# Minibinder substitutions against a Nitrospinaceae HPt domain

The target was an HPt (histidine phosphotransfer) domain-containing protein from a Nitrospinaceae bacterium, and the binder was a helical miniprotein of 71 residues.

Target sequence: MDLQDGKCNRQRIVVNIDPDLEELIPGYLGNRLKDIQNAQALLSTGDFESIQRMGHTMKGSGGGYGFDFISAIGLALEEDAKEKNVKNIQASLNSLCDFLERVQVVYK

Starting binder sequence: MSEIEIKIIEKVEEIEKVIGESERLKRGFEKVFVRRLKLNEEGDLGYLYDKLEDALEIVKYAQEVREAKEQ

In silico complex, binder last:
């Protein structure tokens, strides 16, 4: 029982993942958290080319592991970096952060 | 064979070494790799290499977790 459930009633985002991937998922999601930190630094220095590459890679890996939302964020980052749309990039990073905080993986 | 192709082969071999004899981890990696190829419309081997680097970190972490449980 999670001691915080009664005070933080945030809805979980359930994602069903192939059980064969169970051991890979914690590291995969952890790397996406690092991506958020890295993207913030890249944004602060105006390195949109690196953000675009990160977006492309995230788009592909999201599909490979079965996280459609992560894949959608990757596409958004890639396209918005091409346009140097800082506001949209930041919004996408915030959405990804929220997803990672709320995701609940079910292996089936 | 090109330089990037050699680097990709070496990265795959590095991942396989980290996986070792773990059949479950090997099966999971192979499923992700094939699935990423099917969803990856990009023929640029540089992006494939980037994805393999991400995968190496993932399998290393999985082995760290396994080793911690064995102690």
């Amino acid at each position: 029982m999670d001691l915080q459930d009664g005070k933080c009633n945030r809805q979980r985002i359930v994602v069903n993942i192939d059980p064969d991937l169970e051991e890979l998922i914690p590291g995969y999601l952890g790397n996406r958290l690092k991506d958020i930190q890295n993207a913030q630094a890249l944004l602060s220095t105006g390195d949109f080319e690196s953000i675009q590459r990160m977006g492309h890679t995230m788009k592909g890996s999201g599909g490979g592991y079965g996280f459609d939302f992560i894949s959608a964020i990757g596409l958004a980052l890639e396209e918005d970096a091409k346009e140097k749309n800082v506001k949209n990039i930041q919004a996408s990073l915030n959405s990804l952060c929220d997803f990672l905080e709320r995701v609940q993986v079910v292996y089936k | 064979m090109s330089e990037i192709e050699i680097k990709i082969i070496e990265k795959v071999e590095e991942i396989e070494k980290v996986i070792g004899e773990s059949e479950r981890l090997k099966r999971g990696f192979e499923k992700v790799f094939v699935r990423r190829l099917k969803l990856n419309e990009e023929g640029d081997l540089g992006y494939l290499y980037d994805k393999l680097e991400d995968a190496l970190e993932i399998v290393k972490y999985a082995q760290e977790v396994r080793e911690a449980k064995e102690q």

The site was mostly helical. One stretch of the target, from Asp18 to Arg32, held an acidic cluster (Asp18, Asp20, Glu22, Glu23) alongside Leu21, Leu24 and Tyr28. Another, from Arg53 to Tyr65, was rich in glycine. The binder faced them with its second and third helices.

All structures and changes in binding were predictions, not measurements. Each design was built from and compared with the reference, meaning the best binder so far, initially the starting sequence.

## R35T/D50S/D54N/R66Q

R35T/D50S/D54N/R66Q gave a large predicted loss. In the reference, binder Asp50, Asp54 and Arg66 formed salt bridges with target Arg53, Arg32 and Glu23, respectively, while binder Arg35 lay against target Gly64. The new complex could not be placed reliably. Neutralizing these charges together may have removed too much electrostatic complementarity.

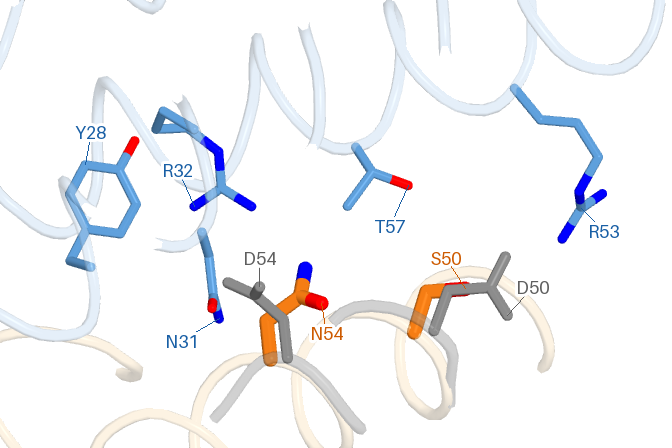
D54N and D50S overlaid on the reference pose near target Asn31, Arg32 and Arg53, with old side chains gray, new ones orange and target residues blue. The close-ups each come from a single predicted structure, whose polar contacts are dashed; some don't hold up in repeat predictions, and the text doesn't count them.

## R35L/Y47W/I58W/R66Y

The predicted effect of R35L/Y47W/I58W/R66Y was strongly negative, and no dependable pose emerged. Binder Ile58, in the third helix, had nestled among target Leu24, Gly27, Tyr28 and Tyr65, where tryptophan may have been too bulky. The substitutions also altered the binder's contacts with target Gly64, Arg53 and His56 and removed the charge facing Glu23.

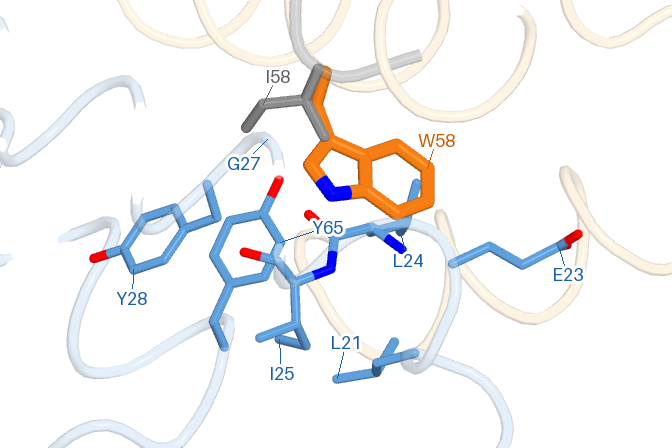
I58W overlaid on the reference pose near target Leu24, Gly27, Tyr28 and Tyr65.

## L39S/D50N/I58S/Y61T

With L39S/D50N/I58S/Y61T, predicted binding was greatly reduced. Binder Ser58 hydrogen-bonded to the backbone of target Tyr28 but no longer reached Leu24 or Tyr65. Binder Thr61 kept target Gly27 and lost Pro26, and Asn50 traded the salt bridge to target Arg53 for contact with Thr57. Position 39 stayed out of contact. Small polar side chains probably covered this nonpolar patch poorly.

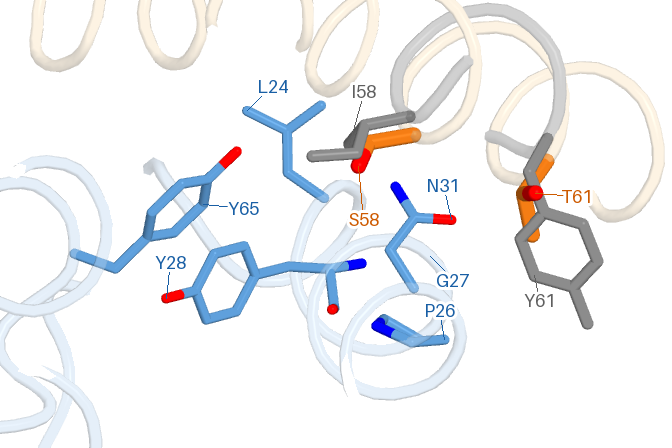
I58S and Y61T beside target Leu24, Pro26, Gly27 and Tyr28.

## R24M/D54N

R24M/D54N was predicted to be highly deleterious and left the pose uncertain. Binder Arg24 had bonded to the backbone of target Pro19 and paired with Glu22, neither of which a methionine side chain can do. Asparagine at binder position 54 could in principle still hydrogen-bond to target Asn31, but lacked the charge to pair with Arg32. Either substitution, or both, could explain the loss.

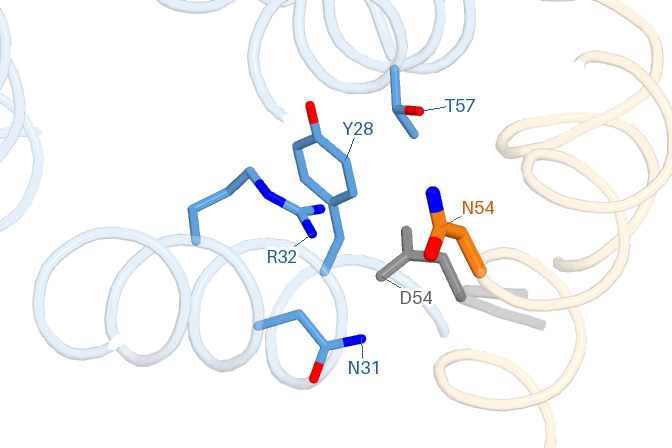
D54N overlaid on the reference pose near target Asn31 and Arg32.

## L25A/F29L/V32Q/R35K

A large predicted loss followed L25A/F29L/V32Q/R35K, all in the second helix. No trustworthy complex was obtained. Binder Leu25 had covered target Glu23 and Leu24, Phe29 had grazed Leu24, and Val32 had rested against Leu21 and Tyr65. Shrinking these side chains or making them polar plausibly weakened hydrophobic packing, while the contribution of Lys35 was unclear.

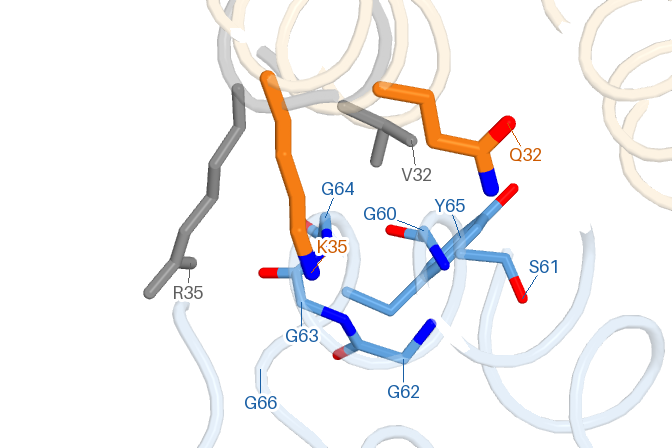
V32Q and R35K overlaid on the reference pose near target Gly60 to Gly66.

## G28A/R35Y/D50E/I58R

G28A/R35Y/D50E/I58R was predicted to be very harmful, again with an unreliable pose. Binder Gly28 had sat at the edge of contact with target Asp20, Leu21 and Leu24, perhaps leaving little room for a side chain. I58R introduced a long, charged residue opposite a largely nonpolar patch. Neither effect could be separated from the substitutions at 35 and 50.

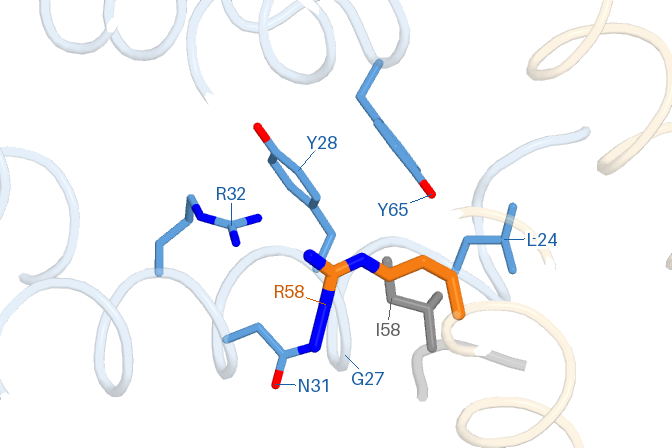
I58R with target Leu24, Gly27, Tyr28 and Tyr65.

## Y47F/K51M/A55L/R66K

Predicted binding was improved by Y47F/K51M/A55L/R66K. Binder Leu55, in the third helix, reached target Leu24, whereas alanine had made no lasting contact. Binder Phe47 kept target His56 but not Arg53, Met51 gave up the lysine's contact with Thr57, and Lys66 did not hold the salt bridge to Glu23. Elsewhere, binder Arg24 and Arg36 gained contacts with target Glu23 and Gly60.

A more hydrophobic third helix may have outweighed the lost contacts, although no substitution was isolated. This design became the reference.

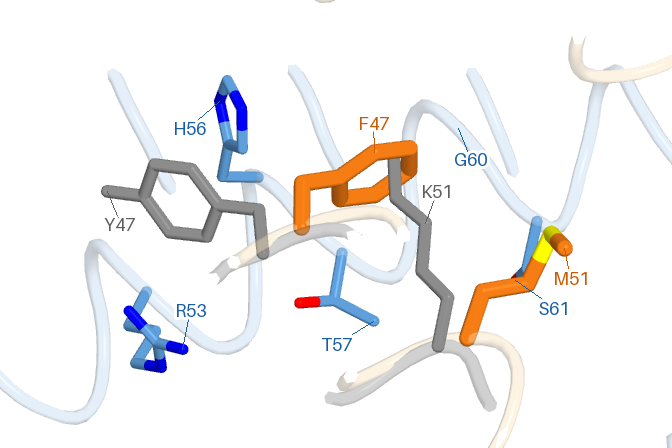
Y47F and K51M beside target Arg53, His56, Thr57 and Gly60.

## R27K/R35K/E42F/D50F

R27K/R35K/E42F/D50F was predicted to be neutral and was not kept. Binder Lys27 preserved the salt bridge to target Asp20. Lys35 lost the arginine's hydrogen bond to the target Gly64 backbone, though binder Arg36 gained one to Gly60. Phe42, in a binder loop, made no consistent contact, and Phe50 only brushed target Thr57. The salt bridge from position 50 to target Arg53 therefore seemed dispensable in this setting.

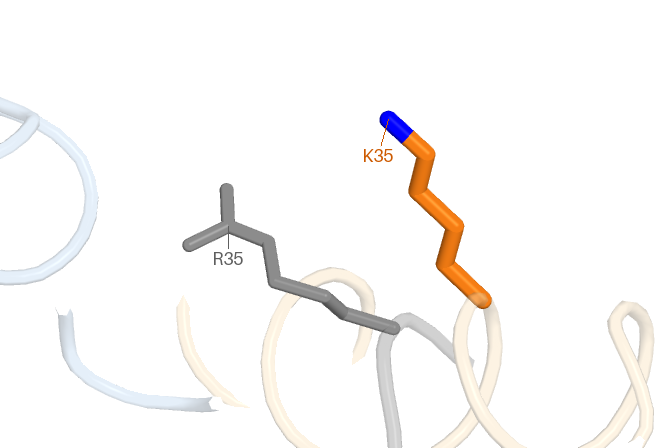
R35K with the old binder overlaid on the new pose, and no target residue near enough to be drawn.

## I58Q/A62W

The predicted effect of I58Q/A62W was negative. Binder Gln58 gained a hydrogen bond to target Tyr65 but lost Leu24, and Trp62 contacted only target Glu23, as alanine had. Binder Leu39 also came away from target Gly63. The new polar bond may have been a poor trade for hydrophobic contact, though the tryptophan could share responsibility.

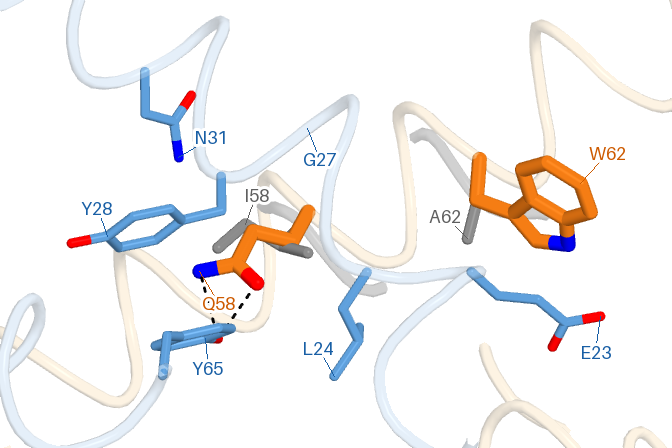
I58Q and A62W with target Glu23, Leu24, Tyr28 and Tyr65.

## R36L/I58V

R36L/I58V produced a predicted gain. Binder Val58 retained target Leu24 and Tyr28 while giving up Gly27. In the second helix, Leu36 merely skimmed target Gly60, Ser61 and Gly64, where arginine had lain against Gly60. Binder Met51 now contacted target Gly60, and Leu25 met target Leu24 and formed a backbone hydrogen bond with Glu23.

The smaller side chains may have let the helices settle more closely. Both substitutions were carried into the new reference, in which binder Lys66 also paired with target Glu23.

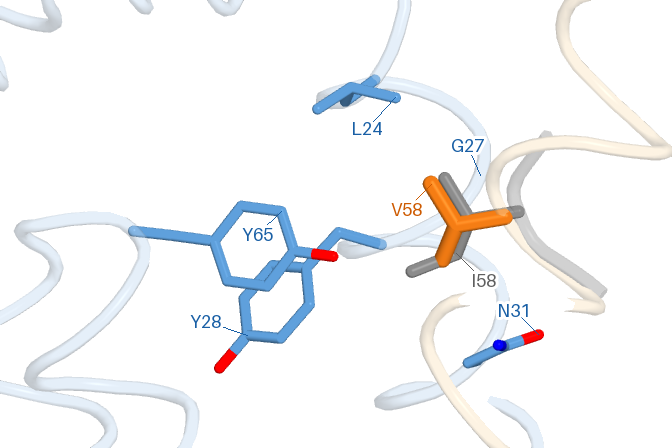
I58V beside target Leu24, Gly27 and Tyr28.

## S22K/K66R

Predicted binding was essentially unchanged by S22K/K66R, so the reference stood. Binder Arg66 made the same salt bridge to target Glu23 as lysine, suggesting that either cation served. Lys22, in a binder loop, lost the serine's marginal contact with that glutamate. Binder Arg24 and Leu25 also lost interactions with it, at no evident net cost.

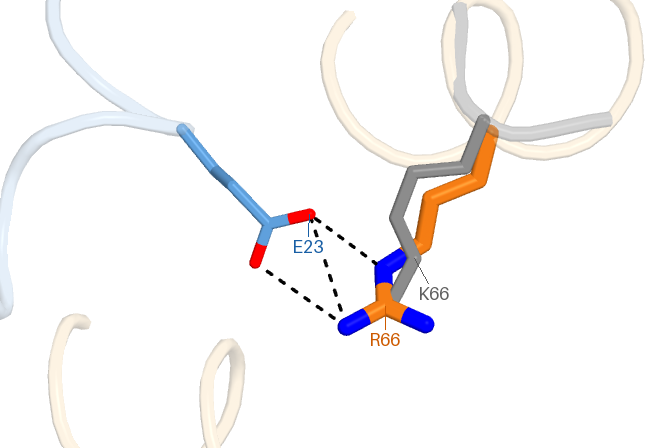
K66R opposite target Glu23.

## G28E/F29I/K31E/D54E

G28E/F29I/K31E/D54E was predicted to be strongly deleterious. Binder Glu28 made new contacts but sat close to the like charge of target Glu23. Glu31 replaced the lysine's salt bridges to target Asp18 and Asp20 with a close approach to Asp18, and binder Arg27 lost its pairing with Asp20. By contrast, Ile29 contacted target Leu24, and Glu54 kept the bonds to Asn31 and Arg32. Repulsion from the acidic cluster was the likeliest cause.

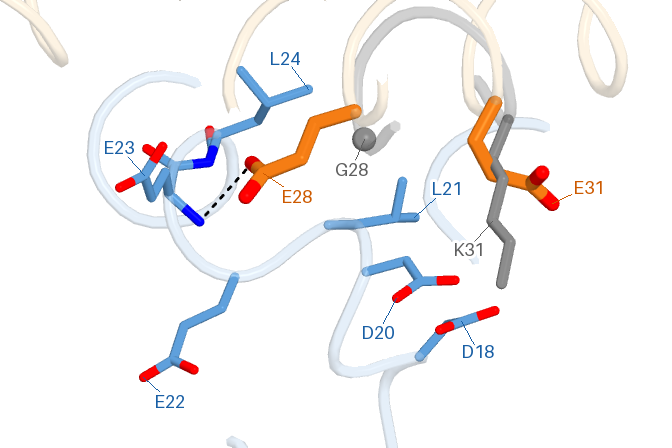
G28E and K31E facing target Asp18, Asp20, Leu21 and Glu23.

## L25Y/G28M/R35I/K66H

For L25Y/G28M/R35I/K66H, the predicted loss was large. Binder Ile35 still touched target Gly64 but lost the arginine's hydrogen bond to that backbone and its salt bridge to Asp18. His66 let go of target Glu23, and Tyr25 lost Leu24. Binder Met28 pressed against target Glu23 and Leu24, while Val32 left Leu21. Added bulk may have displaced the second helix, compounding the loss of charge pairs.

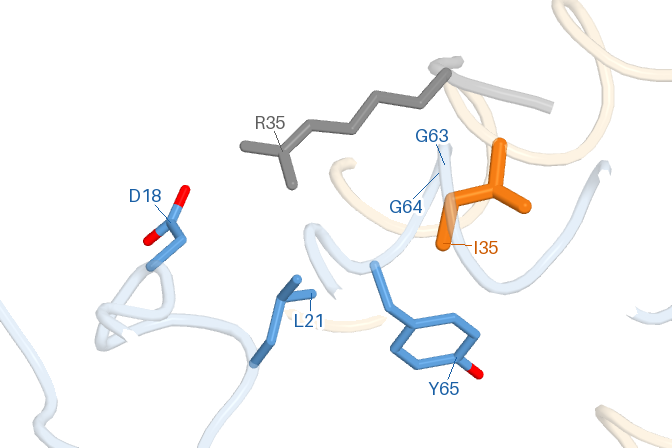
R35I near target Asp18, Gly63 and Gly64.

## D54A/Y61L

D54A/Y61L was predicted to be harmful. Binder Ala54 made neither the aspartate's hydrogen bond to target Asn31 nor its salt bridge to Arg32. Leu61 only grazed target Gly27 and Asn31, whereas the tyrosine had covered Pro26 and Gly27, a surface well suited to a flat ring. New contacts from binder Leu36 and Met51 apparently did not compensate.

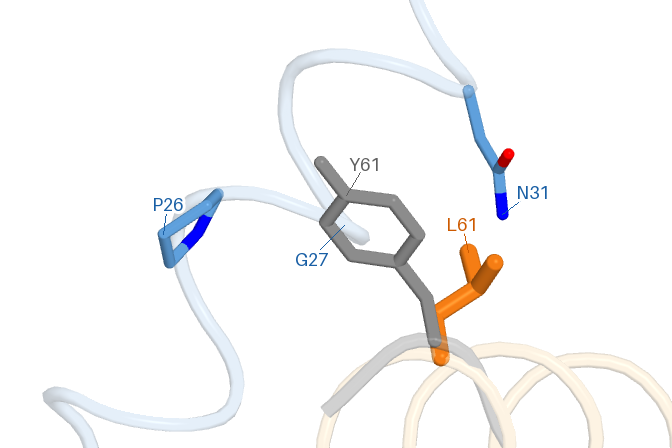
Y61L beside target Pro26, Gly27 and Asn31.

## E16L/E42D/E64A/K66R

The predicted effect of E16L/E42D/E64A/K66R was negligible, and it was not adopted. Binder positions 16, 42 and 64 had no persistent target contact before or after, which probably explained their tolerance. Binder Arg66 again maintained the salt bridge to target Glu23.

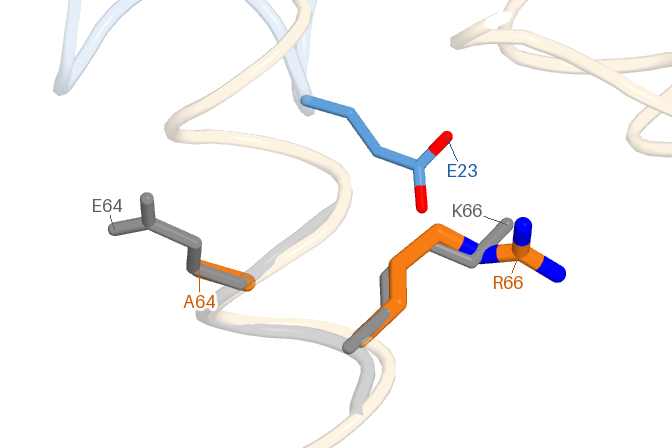
K66R and E64A with target Glu23.

## K31F/L39Q/F47L/V58R

K31F/L39Q/F47L/V58R sharply reduced predicted binding. Binder Phe31 touched target Asp18 and Leu21 but could not replace the lysine's salt bridges. Arg58 bonded to the target Gly27 backbone and lost Leu24, Leu47 lost target Arg53, and Gln39 added a hydrogen bond to the Gly60 backbone. Binder Arg35 and Asp54 also lost their salt bridges. The new hydrogen bonds seemed unable to offset the lost charge pairing and packing.

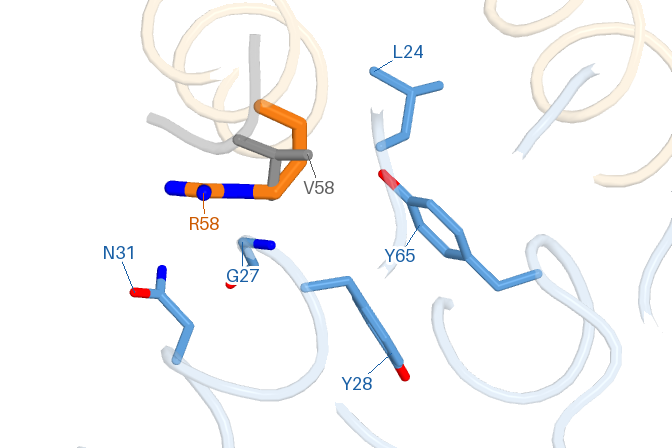
V58R among target Leu24, Gly27, Tyr28 and Asn31.

## The resulting complex

The best design overall carried R36L/Y47F/K51M/A55L/I58V/R66K. Its predicted binding was much improved over the start, and its interface was modelled with confidence.

Final binder sequence: MSEIEIKIIEKVEEIEKVIGESERLKRGFEKVFVRLLKLNEEGDLGFLYDMLEDLLEVVKYAQEVKEAKEQ

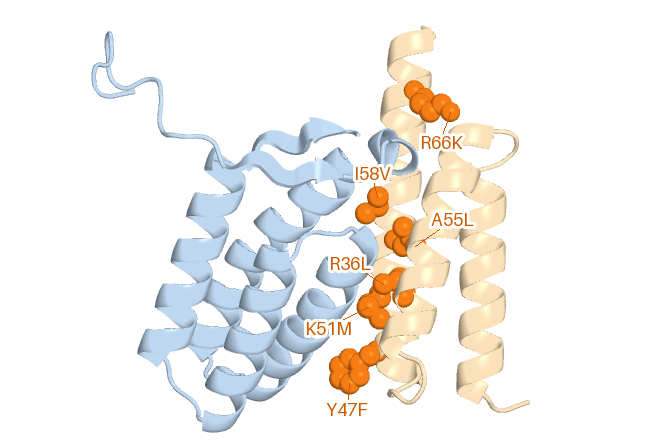
The whole final complex, with the target pale blue, the binder pale orange and side chains that differ from the start as orange spheres.

## What the predictions favor

The predictions favored positive charge facing the target's acidic cluster: binder Arg24 for Glu22, a cation at 27 for Asp20, Lys31 for Asp18 and Asp20, Arg35 for Asp18 and the Gly64 backbone, and lysine or arginine at 66 for Glu23. An acid at binder position 54 complemented target Asn31 and Arg32.

The target's nonpolar patch around Leu21, Leu24, Tyr28 and Tyr65 suited modest aliphatic side chains, namely binder Leu25, Val32 and Val58, with Tyr61 over target Pro26 and Gly27. Binder Phe47, Met51 and Leu39 covered target His56, Gly60 and Gly63, respectively, and Leu36 and Leu55 also arrived with predicted gains.

The features to avoid were acids near the acidic cluster, polar or bulky residues at binder position 58, replacement of binder Gly28, and removal of several salt bridges at once. Because substitutions always came in groups, these preferences remained inferences from the predicted pattern.